Biochemist: A phenylalanine on a target loop sits between the heavy and light chains of this antibody Fv. The target is a DeoR family transcriptional regulator from Enterobacteriaceae.

Target sequence: MAKPSTSLLKRRLDIAEIVRKNGEIKVDDLAEMLAVSGVTIRNDLNYLEQQGYLKRSFGVAIYTAQAGAPV

Starting design: VH: EVQLVESGPGLVQPSQSLSITCTVSGFSSTSSLDHWVRQSPGKGLEWLGVILSAGRTMYNAAFISRLSITKDNSKSQVFFKMNSLQPNDTAVYYCDRLELGGPYFNYWGQGTLVTVSA VL: DVLMTQSPLSLPVSLGDQASISCRSSQTLSEDDGTVFLEWYLQKPGQSPKLLIYKASNRLYGVPDRFSGSGSGTDFTLKISRVEAEDLGVYYCFQHLKSPGTFGGGTKLEIK

Predicted complex (target, then binder):
């Protein structure tokens, strides 16, 4: 099934901005805010972590200094 | 080079509070996790808690009632306070910084021995 | 709390040998997306612990490639392909999926 890449990209950019503005946020709170499943939010966060926007630990997504100037 | 140094009291009487200051010198990113860990012969390494770059804290539930971690970024210092010490709190206490962004860098202080008299 | 069990407790080697250290967790350390919340530390004699491996298999900057980590779920291994004197000390695994973070009991790598 083809994914709408524009919609996925927008959601991931929104997550990155939420994490940046808050400094850190619980993964479950993100899933609730965006009305998405836990699996969906974790896949989005995995992508963003691979890109250097954040790190995850103890169920929290944490903004990194590198994400302030992403590649 | 980045260095962490713990500054603590050494000897503490039972029921008293422990305060340790971790001072970070050299260049260091503002995006970091600052953990506190202690090491004792009977219990090995124990994770006590962490303060995140935006100031959020997470504490080991076994210590949450008597533990406070704070920081002052303008002084490059992280503060550890634990109340109501007992003899089984005798350990070497470490601050441990994980810098985020780019290559991960991990820095530990040398540790400070805290002895709680019997 | 997630229990972390290391074996062996002591691993005597000759320099140049391969070493293999096991860590087992009482709960999975893997999330659905494949991310693994397992780290390896080395504490050399008289020193503080130092992070070597994160996410089970990624070497920290400056860690020699003779160190390799593997595993997922509940079973993890750290291998050293050719032990050097600077590798001696106690190795600890650590999980940071669940609070509180928990360390294994350690594996002492020492000369025969």
């Amino acid at each position: 099934m083809a994914k709408p890449s524009t919609s996925l990209l927008k959601r991931r950019l929104d997550i990155a901005e939420i994490v940046r503005k808050n400094g850190e946020i619980k993964v479950d709170d993100l899933a609730e805010m965006l009305a998405v499943s836990g699996v969906t939010i974790r896949n989005d966060l995995n992508y963003l972590e691979q890109q250097g926007y954040l790190k995850r630990s103890f169920g929290v997504a944490i903004y990194t200094a590198q994400a302030g100037a992403p590649v | 080079e980045v260095q962490l140094v713990e500054s603590g009291p050494g000897l503490v009487q039972p029921s008293q509070s422990l305060s340790i200051t971790c001072t970070v010198s050299g260049f260091s990113s503002t995006s970091s996790l600052d953990h506190w860990v202690r090491q004792s012969p009977g219990k090995g390494l124990e994770w006590l808690g962490v303060i995140l770059s935006a100031g959020r804290t997470m504490y080991n539930a076994a210590f949450i009632s008597r533990l406070s971690i704070t920081k002052d970024n303008s002084k490059s210092q992280v503060f550890f306070k634990m109340n109501s010490l007992q003899p089984n709190d005798t350990a070497v206490y470490y601050c441990d910084r994980l810098e985020l962004g780019g290559p991960y860098f991990n820095y530990w202080g040398q540790g400070t021995l805290v002895t709680v008299s019997a | 709390d997630v229990l972390m069990t290391q074996s062996p407790l002591s691993l005597p080697v000759s320099l140049g040998d391969q070493a293999s250290i096991s860590c087992r967790s009482s709960q999975t350390l893997s999330e659905d997306d494949g991310t693994v919340f397992l780290e390896w530390y080395l504490q050399k004699p008289g020193q503080s612990p130092k992070l070597l491996i994160y996410k089970a298999s990624n070497r920290l900057y400056g860690v020699p490639d003779r160190f390799s980590g593997s595993g997922s779920g509940t079973d993890f291994t750290l291998k050293i392909s050719r032990v050097e004197a600077e590798d001696l000390g106690v190795y600890y695994c650590f999980q940071h999926l669940k609070s509180p973070g928990t360390f294994g009991g350690g594996t002492k790598l020492e000369i025969k």

How does the antibody meet that ring?

Structural biologist: Numbering sequentially along each chain, it is target F58, and heavy W47, heavy M58 and light H96 lie against it. Every structure and binding effect here, however plausible, is computed rather than measured.

Biochemist: What happens to binding if we go with heavy L100F and light D33N?

Structural biologist: It is predicted to improve, so this becomes the working design. Heavy F100 touches target K55 and T64, as the leucine does. Light N33 trades a salt bridge with target R56 for a hydrogen bond to the backbone of target R42. Target R56 pairs with light E31 instead and loses its bond to light T35. This variant alone cannot divide the credit.

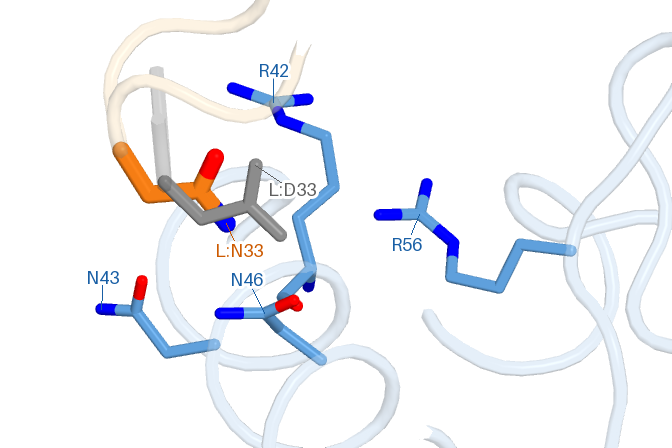
Light D33N near target R42, N43, N46 and R56, with the old side chain gray, the new one orange and target residues blue. Here and below, any dashes link polar atoms that lie close in one sampled model; a bond that most other predictions lack is treated as absent in the text.

Biochemist: Does the light E31D variant hold on to the target more tightly?

Structural biologist: Seemingly not; its predicted grip loosens, so we keep glutamate. Light E31 rests against target R42 while pairing with target R56. Aspartate, one carbon shorter, may not reach, though the variant has no reliable pose to confirm that.

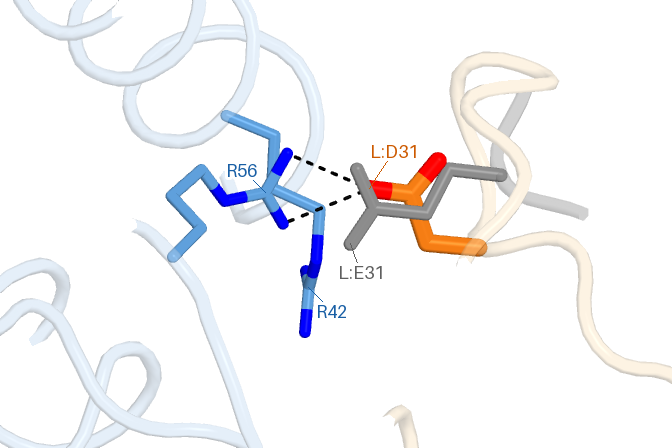
Light E31D with target R42 and R56.

Biochemist: Would heavy S53N with light T35V, H96N and P100A disrupt binding?

Structural biologist: No, predicted binding is greatly enhanced, and all four carry forward. Heavy N53 gains a backbone hydrogen bond to target E24, where serine has no stable contact. Light V35 rests against target N46 instead of hydrogen bonding to it. Light N96 keeps histidine's bonds to target S57 and the F58 backbone, while light A100, like proline, only grazes that ring. A better fit around target E24 may contribute, but no substitution is isolated.

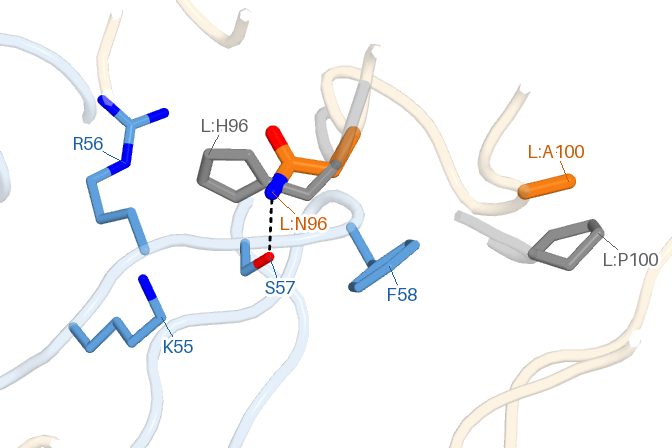
Light H96N and P100A with target K55, R56, S57 and F58.

Biochemist: What does light K55R do to binding?

Structural biologist: Nothing really; it is predicted to be roughly unchanged, and lysine stays. Either residue forms a salt bridge with target E49. Arginine adds a hydrogen bond to the backbone of target R56 but approaches the positive target K55, so gain and repulsion may cancel.

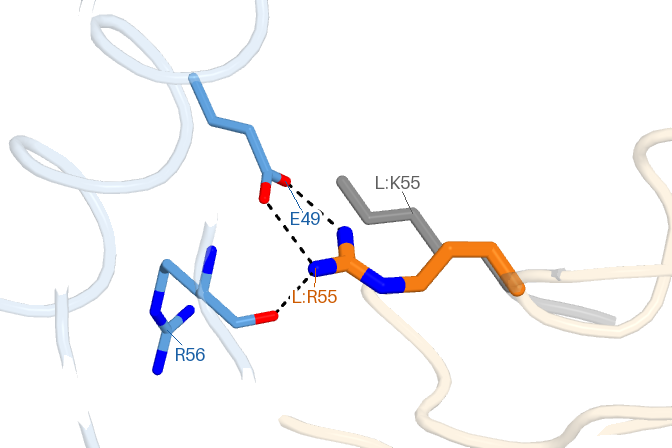
Light K55R with target E49 and R56.

Biochemist: Do heavy S29L and A54K give a tighter hold?

Structural biologist: Apparently not; the modelled hold loosens, and neither is kept. Heavy L29 loses serine's faint touch on target A67. Heavy K54 still lies against target G23 and E24, but both it and heavy N53 lose their backbone bonds to E24. That glutamate may need a well-placed backbone more than a nearby positive charge.

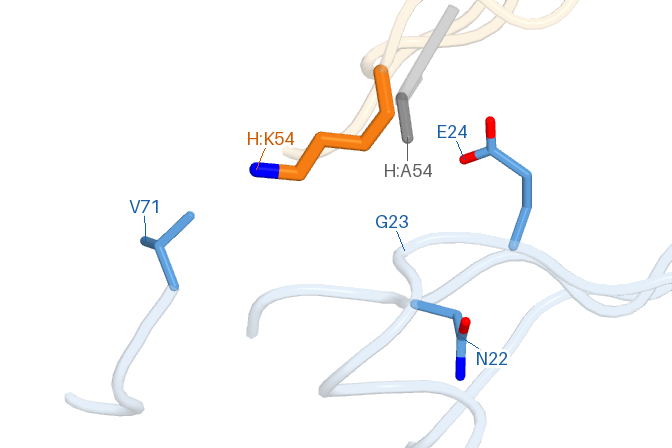
Heavy A54K with target N22, G23 and E24.

Biochemist: Would heavy G55T and M58N with light F94W and N96I disrupt binding?

Structural biologist: Yes, severely in the prediction, so the working design stands. There, heavy G55 bonds through its backbone to target E24, and the other three residues surround target F58. Isoleucine cannot make asparagine's side-chain hydrogen bonds, and tryptophan might crowd the ring, but without a dependable pose the cause stays open.

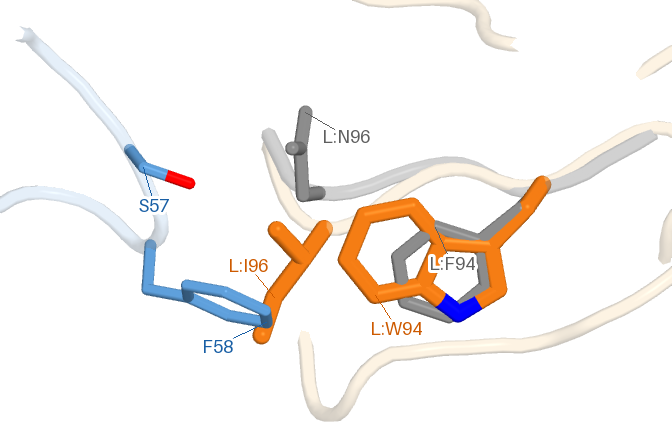
Light N96I and F94W with target S57 and F58, the variant laid onto the earlier design's pose.

Biochemist: What happens with light S99L and G101R?

Structural biologist: Predicted binding gets much weaker, and we drop both. The original small residues only brush target F58. Larger ones may not fit beside it, although the variant's placement is too uncertain to tell.

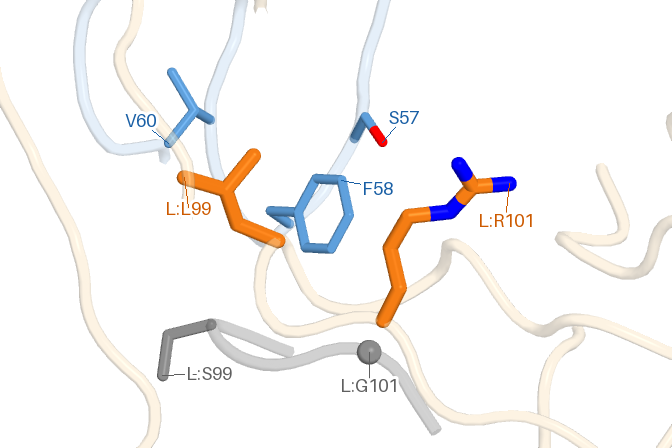
Light S99L and G101R with target S57, F58 and V60, the variant laid onto the earlier design's pose.

Biochemist: Does the variant with heavy A54P and F100Y grip more tightly?

Structural biologist: Seemingly not; its computed grip is looser, so it is set aside. Heavy Y100 stays against target K55 but exchanges target I62 for T64. Proline has no backbone NH to donate, and heavy positions 53, 54 and 55 all lose their bonds to target E24. A new salt bridge from heavy R56 to that glutamate apparently fails to compensate, though either substitution could be responsible.

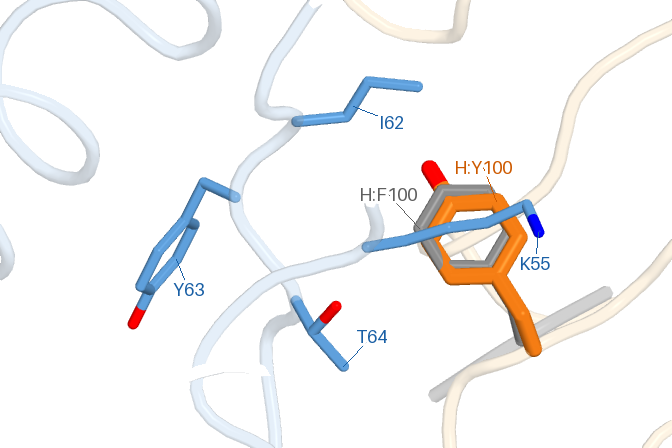
Heavy F100Y with target K55, I62, Y63 and T64.

Biochemist: Would light N33D, F37Y, S99Q and A100S disturb binding?

Structural biologist: Yes, predicted binding is badly disrupted, and none is retained. Light Y37 hydrogen bonds to target R56 where phenylalanine leans on it, light Q99 gains a backbone bond with target F58, and light S100 still only skims that ring. Light D33 takes target R56 from light E31 and gives up the bond to the target R42 backbone, while light V35 leaves target N46. Those losses may outweigh the new bonds.

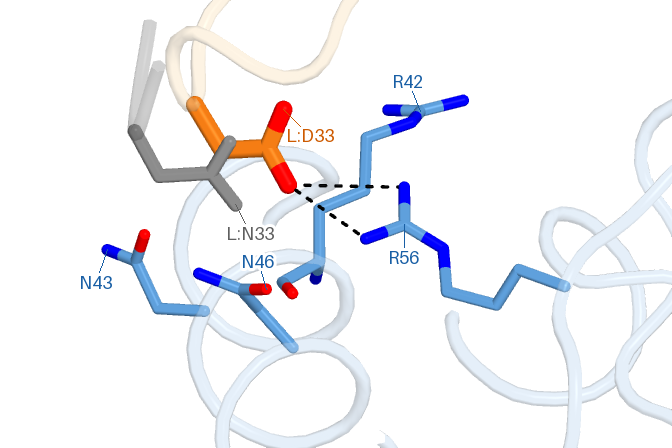
Light N33D with target R42, N43, N46 and R56.

Biochemist: What if we go back with heavy F100L and light N33D?

Structural biologist: Binding is expected to get much weaker, so the working design stays. Leucine still touches target K55 and I62, although heavy Y104 loses its hydrogen bond to that lysine. Light D33 again displaces light E31 from target R56, and light V35 again leaves target N46. At least one of the replaced residues seems to matter considerably.

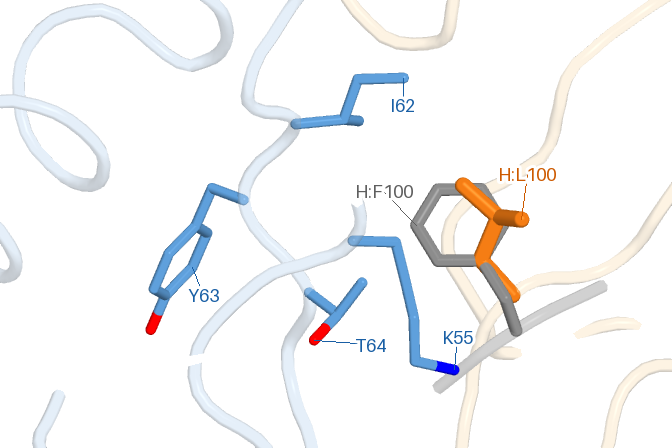
Heavy F100L with target K55, I62, Y63 and T64.

Biochemist: Do heavy S29A and G55Y tighten the hold?

Structural biologist: It seems not; the predicted hold weakens, and we keep neither. Heavy A29 loses only a glancing contact with target A67, and heavy Y55 preserves the backbone bond to target E24. The contacts don't explain this result.

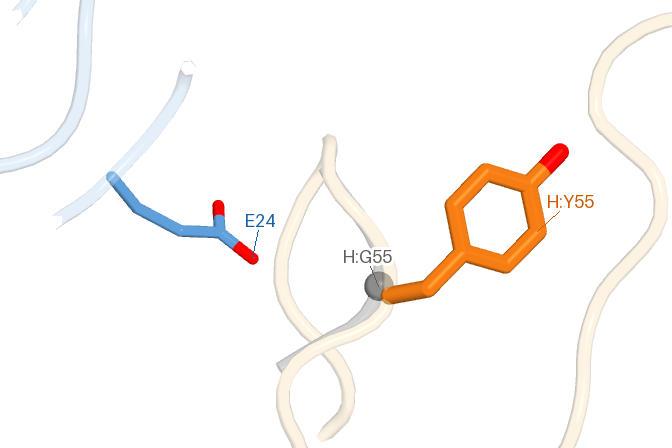
Heavy G55Y with target E24.

Biochemist: Would heavy F100R disrupt binding?

Structural biologist: Yes, modelled binding falls sharply, so phenylalanine stays. Arginine gains a hydrogen bond to target S57 but leaves target I62 and brings a positive side chain against target K55. Heavy Y104 loses its bond to that lysine, and heavy S31 its bonds to the backbone of target Y63 and A65. This patch probably prefers an uncharged, hydrophobic partner.

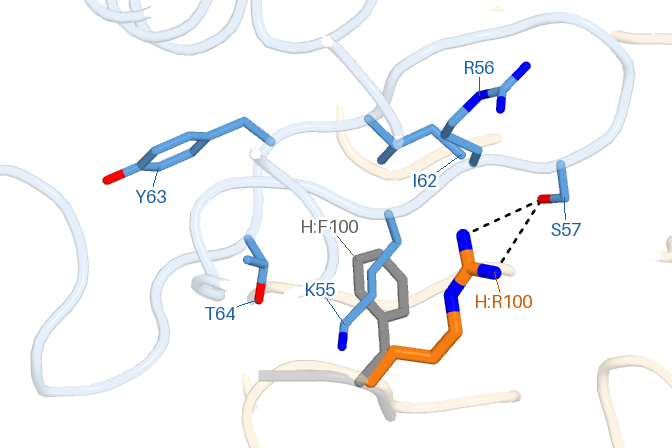
Heavy F100R with target K55, S57, I62 and Y63.

Biochemist: What happens to binding with light S99D?

Structural biologist: It improves in the prediction, and the substitution joins the working design. Where serine only grazes target F58, aspartate makes a backbone-to-backbone hydrogen bond, and neighboring light K98 gains a salt bridge with target D28. Heavy S31 does lose its bond to target Y63, and heavy R56 its contact with target K26. Aspartate may help by settling the loop. Glutamine makes the same backbone bond in a much poorer variant, so that bond guarantees nothing.

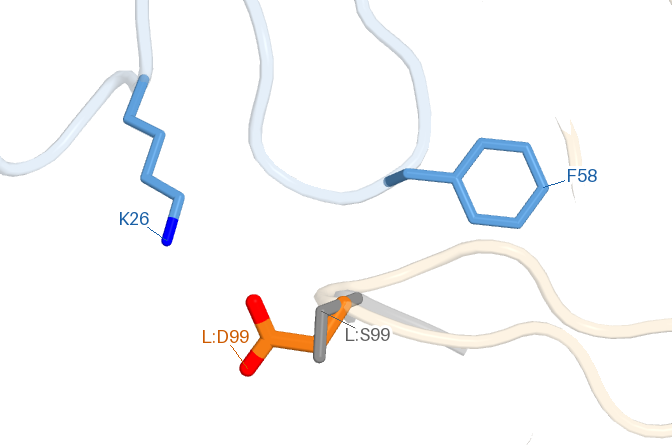
Light S99D with target K26 and F58.

Biochemist: Does a variant with only light N33D hold on more tightly?

Structural biologist: Seemingly not; its predicted grip loosens, so asparagine stays. Aspartate loses the bond to the target R42 backbone and pairs with target R56, while light E31 switches its salt bridge to R42. Both light 33 and V35 lose contact with target N46. Here the substitution is isolated, and it suggests that a neutral amide suits this network better than another acid, even beside two arginines.

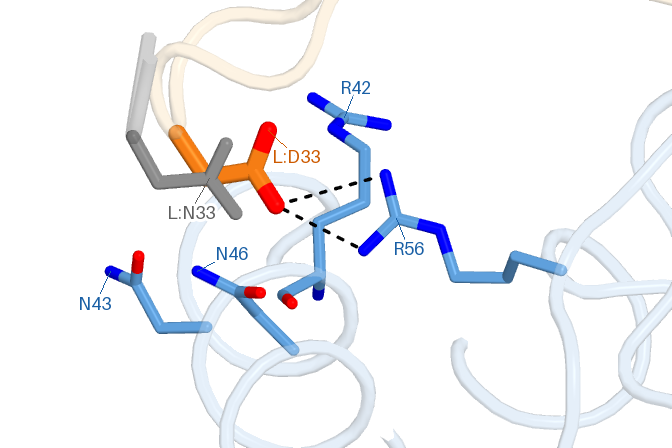
Light N33D with target R42, N43, N46 and R56.

Biochemist: Would heavy L52D and F100W disrupt binding?

Structural biologist: Yes, predicted binding is far weaker, and neither carries forward. Heavy L52 covers target E24, V60 and I62, and heavy F100 covers target K55, I62 and T64. The variant docks differently, with heavy D52 against target L13 and heavy W100 against target T6. An acid beside target E24 or an oversized ring could each spoil the original fit.

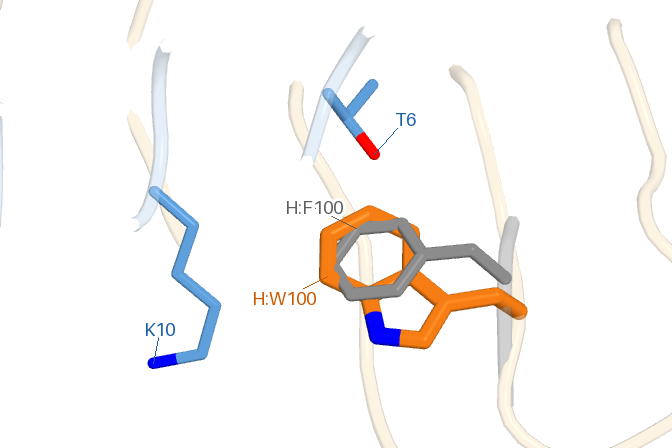
Heavy F100W with target T6 and K10, the old binder laid onto the new pose.

Biochemist: Which design comes out best overall?

Structural biologist: The one with heavy S53N and L100F plus light D33N, T35V, H96N, S99D and P100A. It is predicted to bind far better than the start, with a confidently modelled interface.

Final design: VH: EVQLVESGPGLVQPSQSLSITCTVSGFSSTSSLDHWVRQSPGKGLEWLGVILNAGRTMYNAAFISRLSITKDNSKSQVFFKMNSLQPNDTAVYYCDRLEFGGPYFNYWGQGTLVTVSA VL: DVLMTQSPLSLPVSLGDQASISCRSSQTLSEDNGVVFLEWYLQKPGQSPKLLIYKASNRLYGVPDRFSGSGSGTDFTLKISRVEAEDLGVYYCFQNLKDAGTFGGGTKLEIK

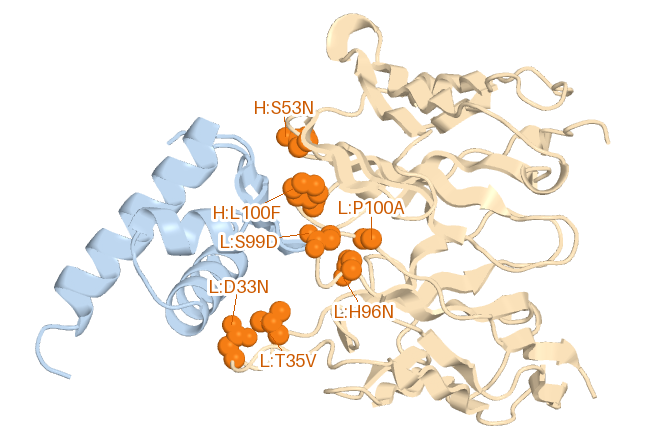
The whole final complex, with the target pale blue, the binder pale orange and side chains that differ from the start as orange spheres.

Biochemist: So what does this target want from a binder?

Structural biologist: The predictions favor a largely hydrophobic pocket for target F58, lined by heavy H35, W47, V50 and M58 and light F94, with light N96 and D99 bonding to its backbone. They favor backbone hydrogen bonds from heavy 53 through 56 to target E24, and hydrophobic heavy L52 and F100 over target I62. Around target R42, N46 and R56, they prefer a long acid at light 31 and a neutral amide at light 33. Light K55 and K98 add salt bridges to target E49 and D28.

Single substitutions argue against aspartate at light 31 or 33 and arginine at heavy 100. Combined variants suggest, less certainly, avoiding an acid at heavy 52, replacements for the small heavy A54 and G55, and extra bulk around target F58.